# Binder design against a Streptosporangiaceae enoyl-CoA hydratase/carnithine racemase

Target sequence (possibly one domain of the protein): MDVPTIGAINGPGYHHELALACDITLCTPETVFDDTHFRAGAVPGDGQHLVFQELLGLKRSATALYTGAGIDAAQALELGLVNEVVPADRLIPRAREPAATIMAAPRTTRRLTHAVLQRPWKRRLVDDLGFGRAHQLFET

Starting minibinder: QTLLEMMDEVQKKAEEYAKEVKGKELSLIIPIFPPPPPKNPGETVVKLIVIDDDGNESEFPVVKFPASSN

This is the structural model for those sequences.
Amino acid sequence: MDVPTIGAINGPGYHHELALACDITLCTPETVFDDTHFRAGAVPGDGQHLVFQELLGLKRSATALYTGAGIDAAQALELGLVNEVVPADRLIPRAREPAATIMAAPRTTRRLTHAVLQRPWKRRLVDDLGFGRAHQLFET
Amino acid sequence: QTLLEMMDEVQKKAEEYAKEVKGKELSLIIPIFPPPPPKNPGETVVKLIVIDDDGNESEFPVVKFPASSN
């Protein structure tokens, strides 16, 4: 994504890796992060594996990916997977606060800062996503 | 659907809305992940708050992604 992003997760669901790829991520206490590809006989190779590896490190991501064990909101906060845990009725109001802070900066500062901060992550996606996807499609 | 494909779809939808509906440039996106809809519990529905260069907010129609294989 080419602009600053604030992901707001309201509880359990799918494709949470999209929210975790945002610059800032908020979730509710009921949120659980999991990946069940391996336990279902599939290769976890379509992007969540890279998010887990980047944010949790190789050892914790391996545990989450091989076992499918969920990371609850309190653990996600402690491990740095999300920035804040907030009640559902506060999720959108809270997301607007760092948004307003970011918007107070000049346009080029916002866009260039996002590019600088996200560069290591975007390189990881370019380098590794195709490899994981190819192995996922071969096995599934 | 890969993570990169989903990221590109969110960017495209937000940018199209800012330019085509508001005549403005996109500045910030707040993707909201509500609980799954009851009728399609595997479907991911993402609601976008789009903030333009003037700081004006809007809410988009949702971006939908099919159920994950996990």

All structures and changes in binding described here were predicted by computation, not measured.

## Mutant 1

The starting design, serving as the template, received E to I at position 9, I to V at 32, F to I at 33 and K to D at 39. Predicted binding was essentially unchanged, so the template stayed. Binder strand position 33 traded packing on target I9, L18 and A19 for H16 but kept its backbone hydrogen bonds to A8 and N10, suggesting the ring was dispensable. Binder V32 still touched target I92, while positions 9 and 39 made no lasting contact.

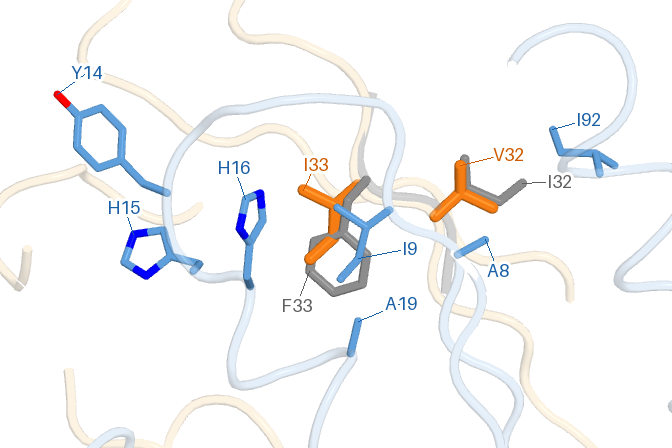
F to I at 33 and I to V at 32 near target A8, H16 and I92, with old side chains gray, new ones orange and target residues blue. In every panel, a dashed line is a polar contact in that particular model; the description keeps to bonds found in a majority of the models.

## Mutant 2

With M to Y at position 6, M to V at 7 and E to Y at 57, the mutant was predicted to bind more weakly. In the binder's helix, position 6 lost target E17, and the shorter V7 no longer reached target L18 or L125. Flexible methionines may fit this surface better. Loop position 57 also lost its salt bridge to target R96.

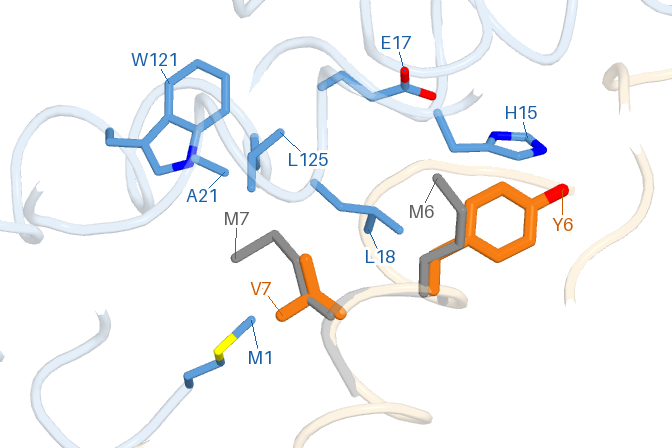
M to Y at 6 and M to V at 7 beside target M1, E17, L18 and L125.

## Mutant 3

Replacing L with I at position 26, P with Q at 36 and E with A at 57 left predicted binding about the same, and none was retained. Binder I26 preserved the contacts with target V3 and R111, and Q36 added a backbone hydrogen bond to target P12. Alanine gave up the bridge to target R96, which was apparently expendable or compensated for.

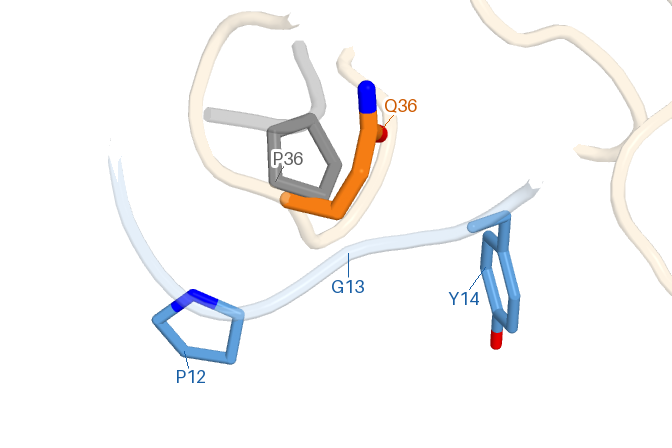
P to Q at 36 beside target P12, G13 and Y14.

## Mutant 4

M to T at position 6, P to L at 34, D to W at 53 and N to Y at 70 were together predicted to diminish binding. Binder T6 merely grazed target L18, where methionine had covered H15, E17 and L18. Tryptophan at loop position 53 lay against target R107 but could not replace aspartate's salt bridges to R107 and R110. These losses plausibly outweighed binder L34's packing on target N10; position 70 remained peripheral.

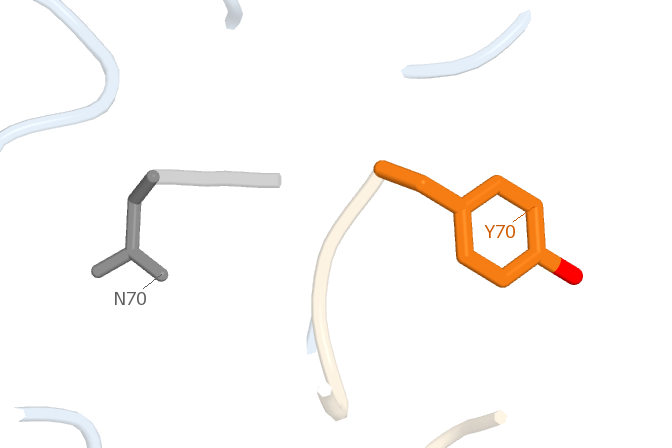
N to Y at 70, with the old binder overlaid on the new pose and no target residue close enough to draw.

## Mutant 5

Next came G to A at position 55, E to S at 57 and F to K at 65, giving what was expected to be a weaker binder. Lysine abandoned the hydrophobic contact of binder F65 with target L18, and neighbouring P66 lost its backbone hydrogen bond to target H15. That seemed the likelier cause, since binder S57 still hydrogen-bonded to target R96 and position 55 remained marginal.

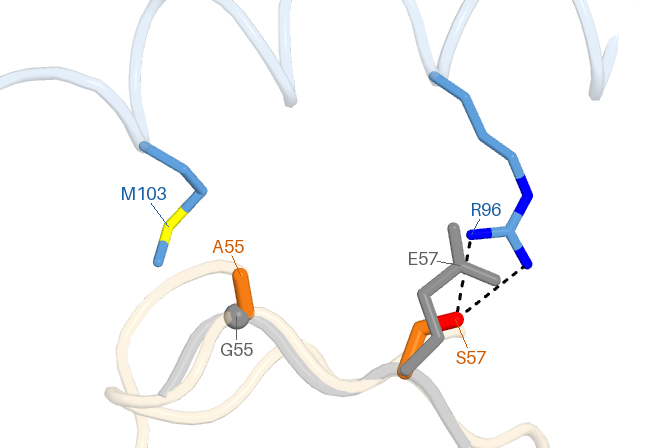
E to S at 57 and G to A at 55 near target R96 and M103.

## Mutant 6

Predicted binding fell sharply with L to K at position 28, I to A at 32 and D to E at 53. Binder L28, on the first strand, had nestled among target P4, A99, I102 and M103; lysine brought a charge to this nonpolar patch and lost P4 and M103. Binder A32 scarcely reached target I92, and E53 bridged to target R107 but not R110. Any of these could have contributed.

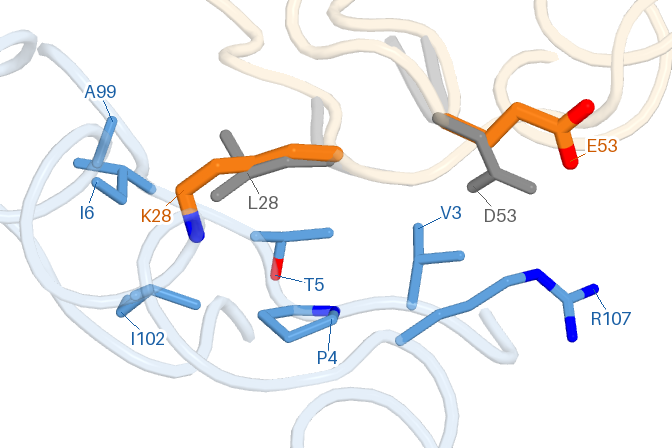
L to K at 28 and D to E at 53 with target P4, A99, I102 and R107.

## Mutant 7

This mutant carried M to H at position 6, S to M at 27 and L to V at 28, and was far less likely to bind, by the model. The pose shifted: binder M27 occupied the patch formerly held by L28, while V28 moved to target M1 and I6. A large nonpolar neighbour may have pulled the strand out of register. Binder H6 also lost target E17.

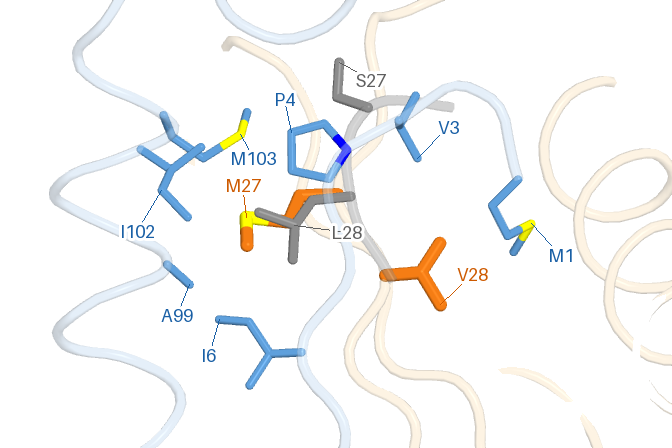
S to M at 27 and L to V at 28 among target M1, P4, I6, I102 and M103.

## Mutant 8

L to K at position 28, F to Y at 33 and S to T at 68 were predicted to diminish binding greatly. Binder K28 retained only target M103, and Y33 lost the backbone hydrogen bonds to target A8 and N10, suggesting that the strand had loosened at both ends. Position 68 had hardly been in contact to begin with.

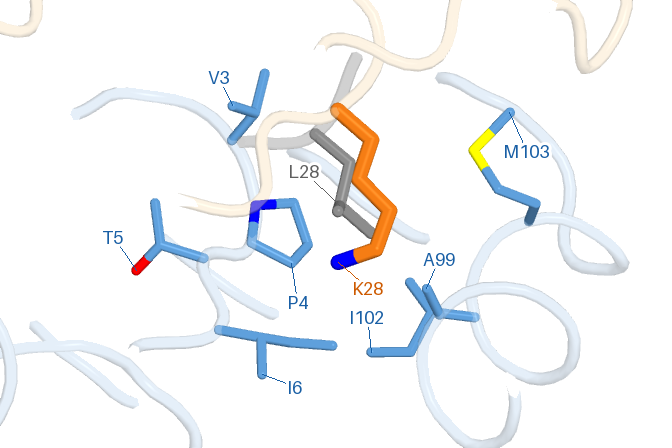
L to K at 28 near target P4, A99, I102 and M103.

## Mutant 9

After L to I at position 28, G to A at 42 and I to M at 49, predicted binding was little changed, and the template was kept. Binder I28 reproduced leucine's contacts, consistent with a patch suited to aliphatic side chains of that size. Binder M49 gained packing on target I92 without evident net benefit, and A42 stayed clear of the target.

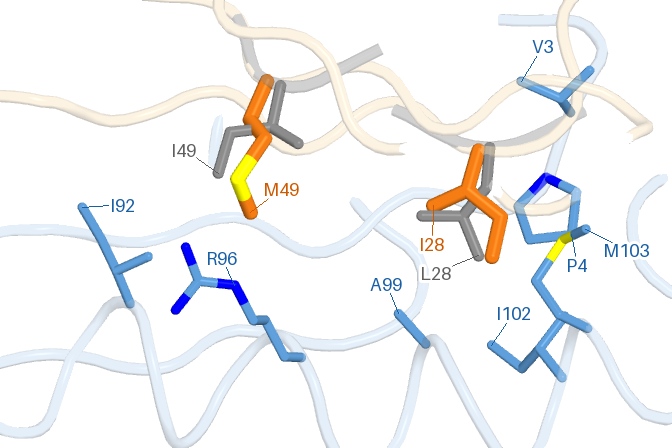
L to I at 28 and I to M at 49 with target P4, I92, I102 and M103.

## Mutant 10

A much weaker binder was expected from M to F at position 7, F to H at 33 and D to T at 53. Binder F7 added target A21, but L3 lost it along with L18, perhaps through crowding. Binder H33 kept its backbone bonds while placing a polar ring against target I9 and L18. Threonine removed the salt bridges to target R107 and R110.

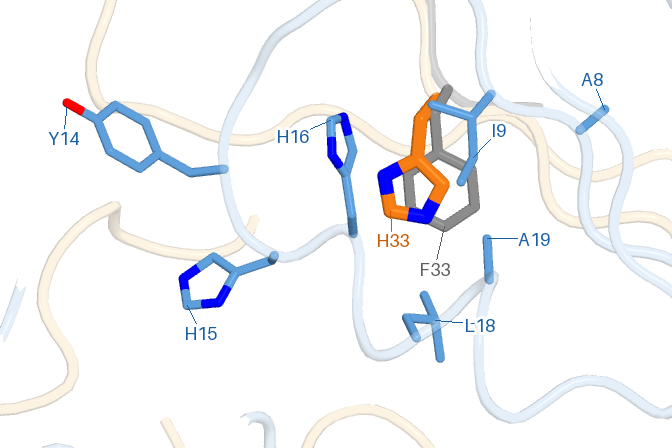
F to H at 33 beside target A8, I9, L18 and A19.

## Mutant 11

Combining L to F at position 3, F to V at 33, D to H at 52 and P to G at 66 strongly reduced predicted binding. Binder F3 exchanged target L18 for L125, while nearby T2 and M7 lost target L129 and L125, respectively, as though the ring had displaced the helix. Binder G66 lost the backbone bond to target H15. Position 33 kept only its backbone pairing, and 52 remained marginal.

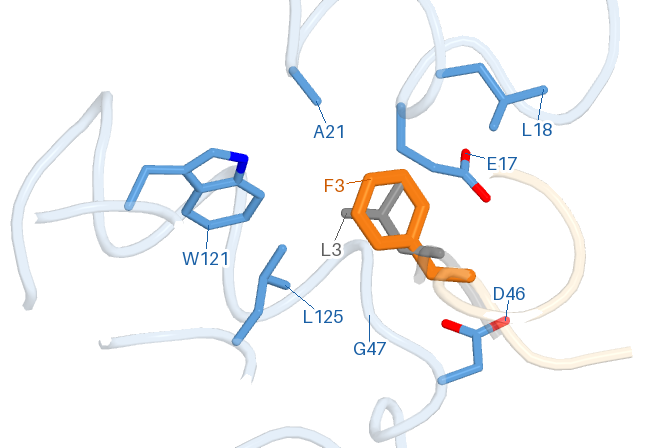
L to F at 3 among target E17, A21, W121 and L125.

## Mutant 12

The replacements were L to F at position 3, M to R at 6, L to F at 28 and F to Y at 33; the mutant was predicted to bind far more weakly. Binder F3 lost the backbone bond to target D46, and R6 gained a salt bridge to target E17 but left L18. Binder F28 and Y33 both touched more of the target, so their contacts did not explain the decline.

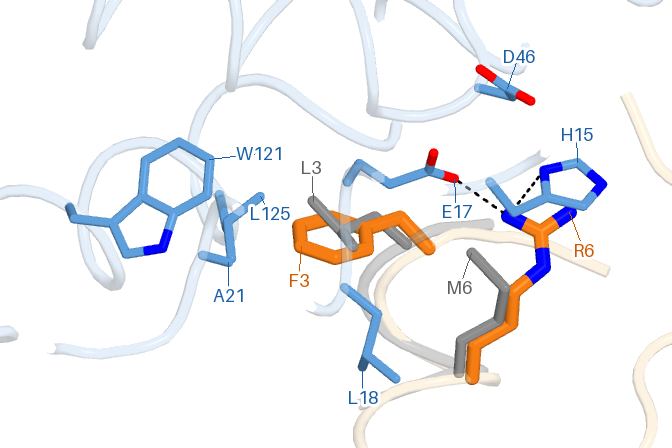
L to F at 3 and M to R at 6 with target E17, L18, D46 and W121.

## Mutant 13

With M to I at position 6, D to Y at 53 and F to W at 65, predicted binding was greatly reduced. Binder I6 lost target E17, Y53 lost the salt bridges to target R107 and R110, and W65 no longer rested on target L18. As with lysine at 65, binder P66 also lost its bond to target H15. Larger rings apparently did not make up for the lost charge and fit.

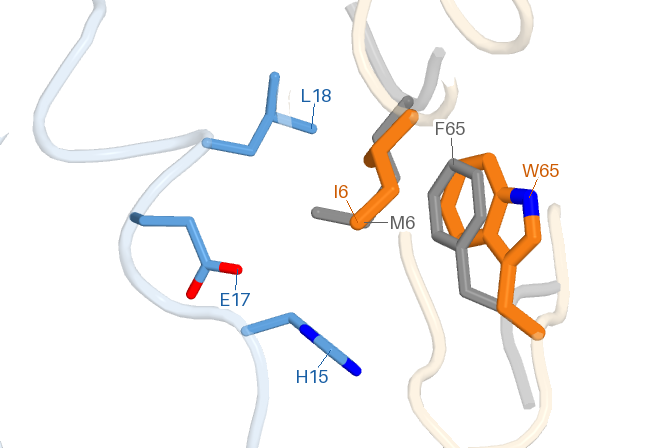
M to I at 6 and F to W at 65 near target H15, E17 and L18.

## Mutant 14

I to Q at position 32, I to K at 51 and E to R at 57 made binding less likely, by the model. Binder Q32 and K51 still packed on target I92 and M103, respectively, but the lysine sat near target R96, and binder R57 made no lasting contact. Because alanine at 57 had been tolerated, charge repulsion seemed a better explanation than the missing bridge alone.

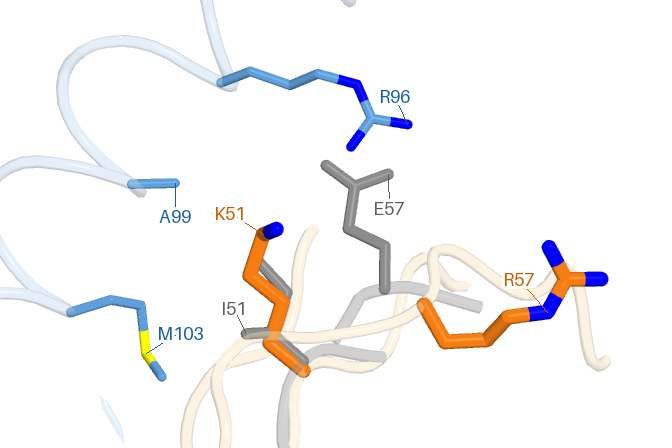
I to K at 51 and E to R at 57 around target R96 and M103.

## Mutant 15

M to W at position 7, L to V at 28, I to W at 30 and E to N at 57 were expected to yield a far weaker binder. Binder W7 reached target T5 and C22 but left L125, and W30 extended toward target I92 and R96. Binder V28 held only target M103, and N57 just brushed target R96. The added bulk probably could not offset the underfilled hydrophobic patch.

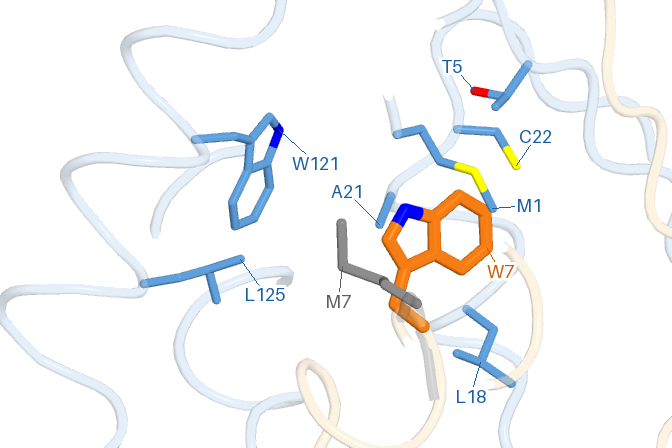
M to W at 7 among target M1, T5, L18, C22 and L125.

## Mutant 16

Q to M at position 1, S to G at 27, F to V at 33 and A to I at 67 improved predicted binding, and this mutant became the template. Binder I67 and P36 now packed on target Y14, and T44 hydrogen-bonded to target H15, possibly supplying the gain. Position 1 remained peripheral, G27 gave up the hydrogen bond to target R110, and V33 kept only its backbone pairing. Valine at 33 had also appeared in mutant 11, so its own contribution was uncertain.

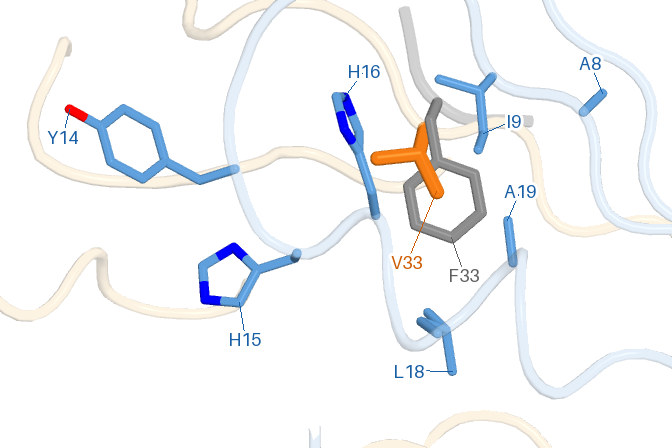
F to V at 33 beside target A8, I9, L18 and A19.

## Mutant 17

On the new template, L to F at position 3, P to N at 34 and F to I at 65 were predicted to diminish binding. Binder F3 again lost the backbone bond to target D46, while M7 lost target M1 and L125, once more suggesting crowding. The other replacements looked milder: binder N34 gained a backbone hydrogen bond to target N10, and I65 kept this template's contact with target H15.

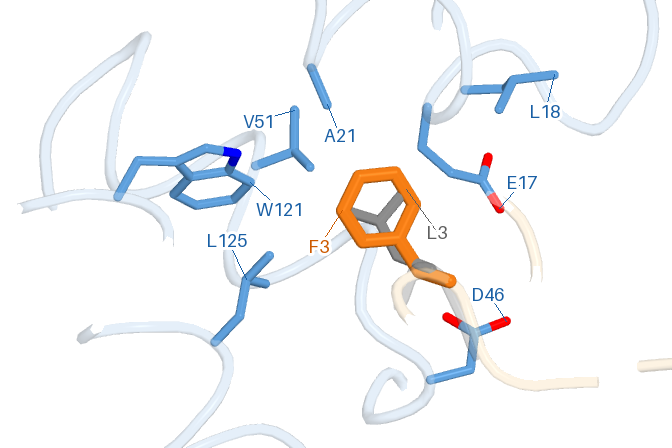
L to F at 3 with target A21, D46, V51, W121 and L125.

## Mutant 18

With Q to F at position 11, P to L at 31 and P to E at 34, the mutant was predicted to bind more tightly and became the template. Unlike proline, leucine has a backbone NH to donate, and binder L31 added a backbone hydrogen bond to target I6. Its packing also spread from target C22 to G7, L18 and A19, partly covering the surface vacated by binder F33. Binder E34 hydrogen-bonded to target N10, while F11 kept target M1 but lost D2. Leucine offered the clearest explanation, though it was never tested alone.

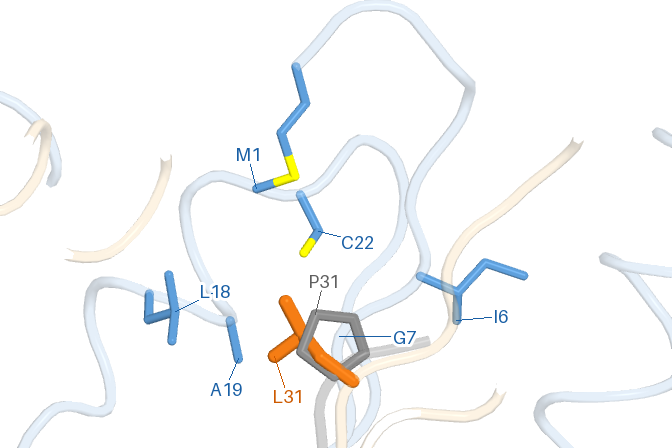
P to L at 31 among target I6, G7, L18, A19 and C22.

## The resulting design

Mutant 18, which also carried the replacements of mutant 16, was the best overall, with a confidently modelled interface and tighter predicted binding than the start.

Final sequence: MTLLEMMDEVFKKAEEYAKEVKGKELGLIILIVEPPPPKNPGETVVKLIVIDDDGNESEFPVVKFPISSN

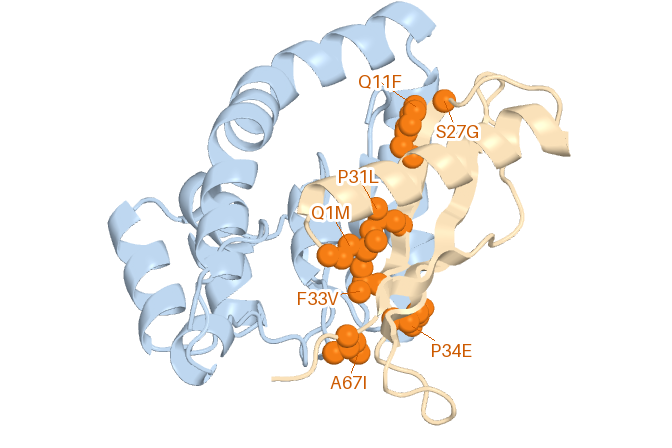
The whole final complex, with the target pale blue, the binder pale orange and side chains differing from the start as orange spheres.

## What the predictions favored

The predictions favored a binder strand, positions 29 to 33, paired through its backbone with target P4, I6, A8 and N10. It was best served by leucine or isoleucine at 28, against target P4, A99, I102 and M103, and by leucine at 31 with valine at 33. The binder's helix did best with L3 near target W121 and methionines at 6 and 7. Aspartate at 53 suited target R107 and R110, while I67 covered target Y14 and P66 bonded to target H15.

Because replacements always came in groups, the warnings are inferences. The predictions argued against aromatic bulk at binder positions 3 and 7, charge or a change of size at 28, polar rings at 33, replacing M6 or D53, and positive charge near target R96.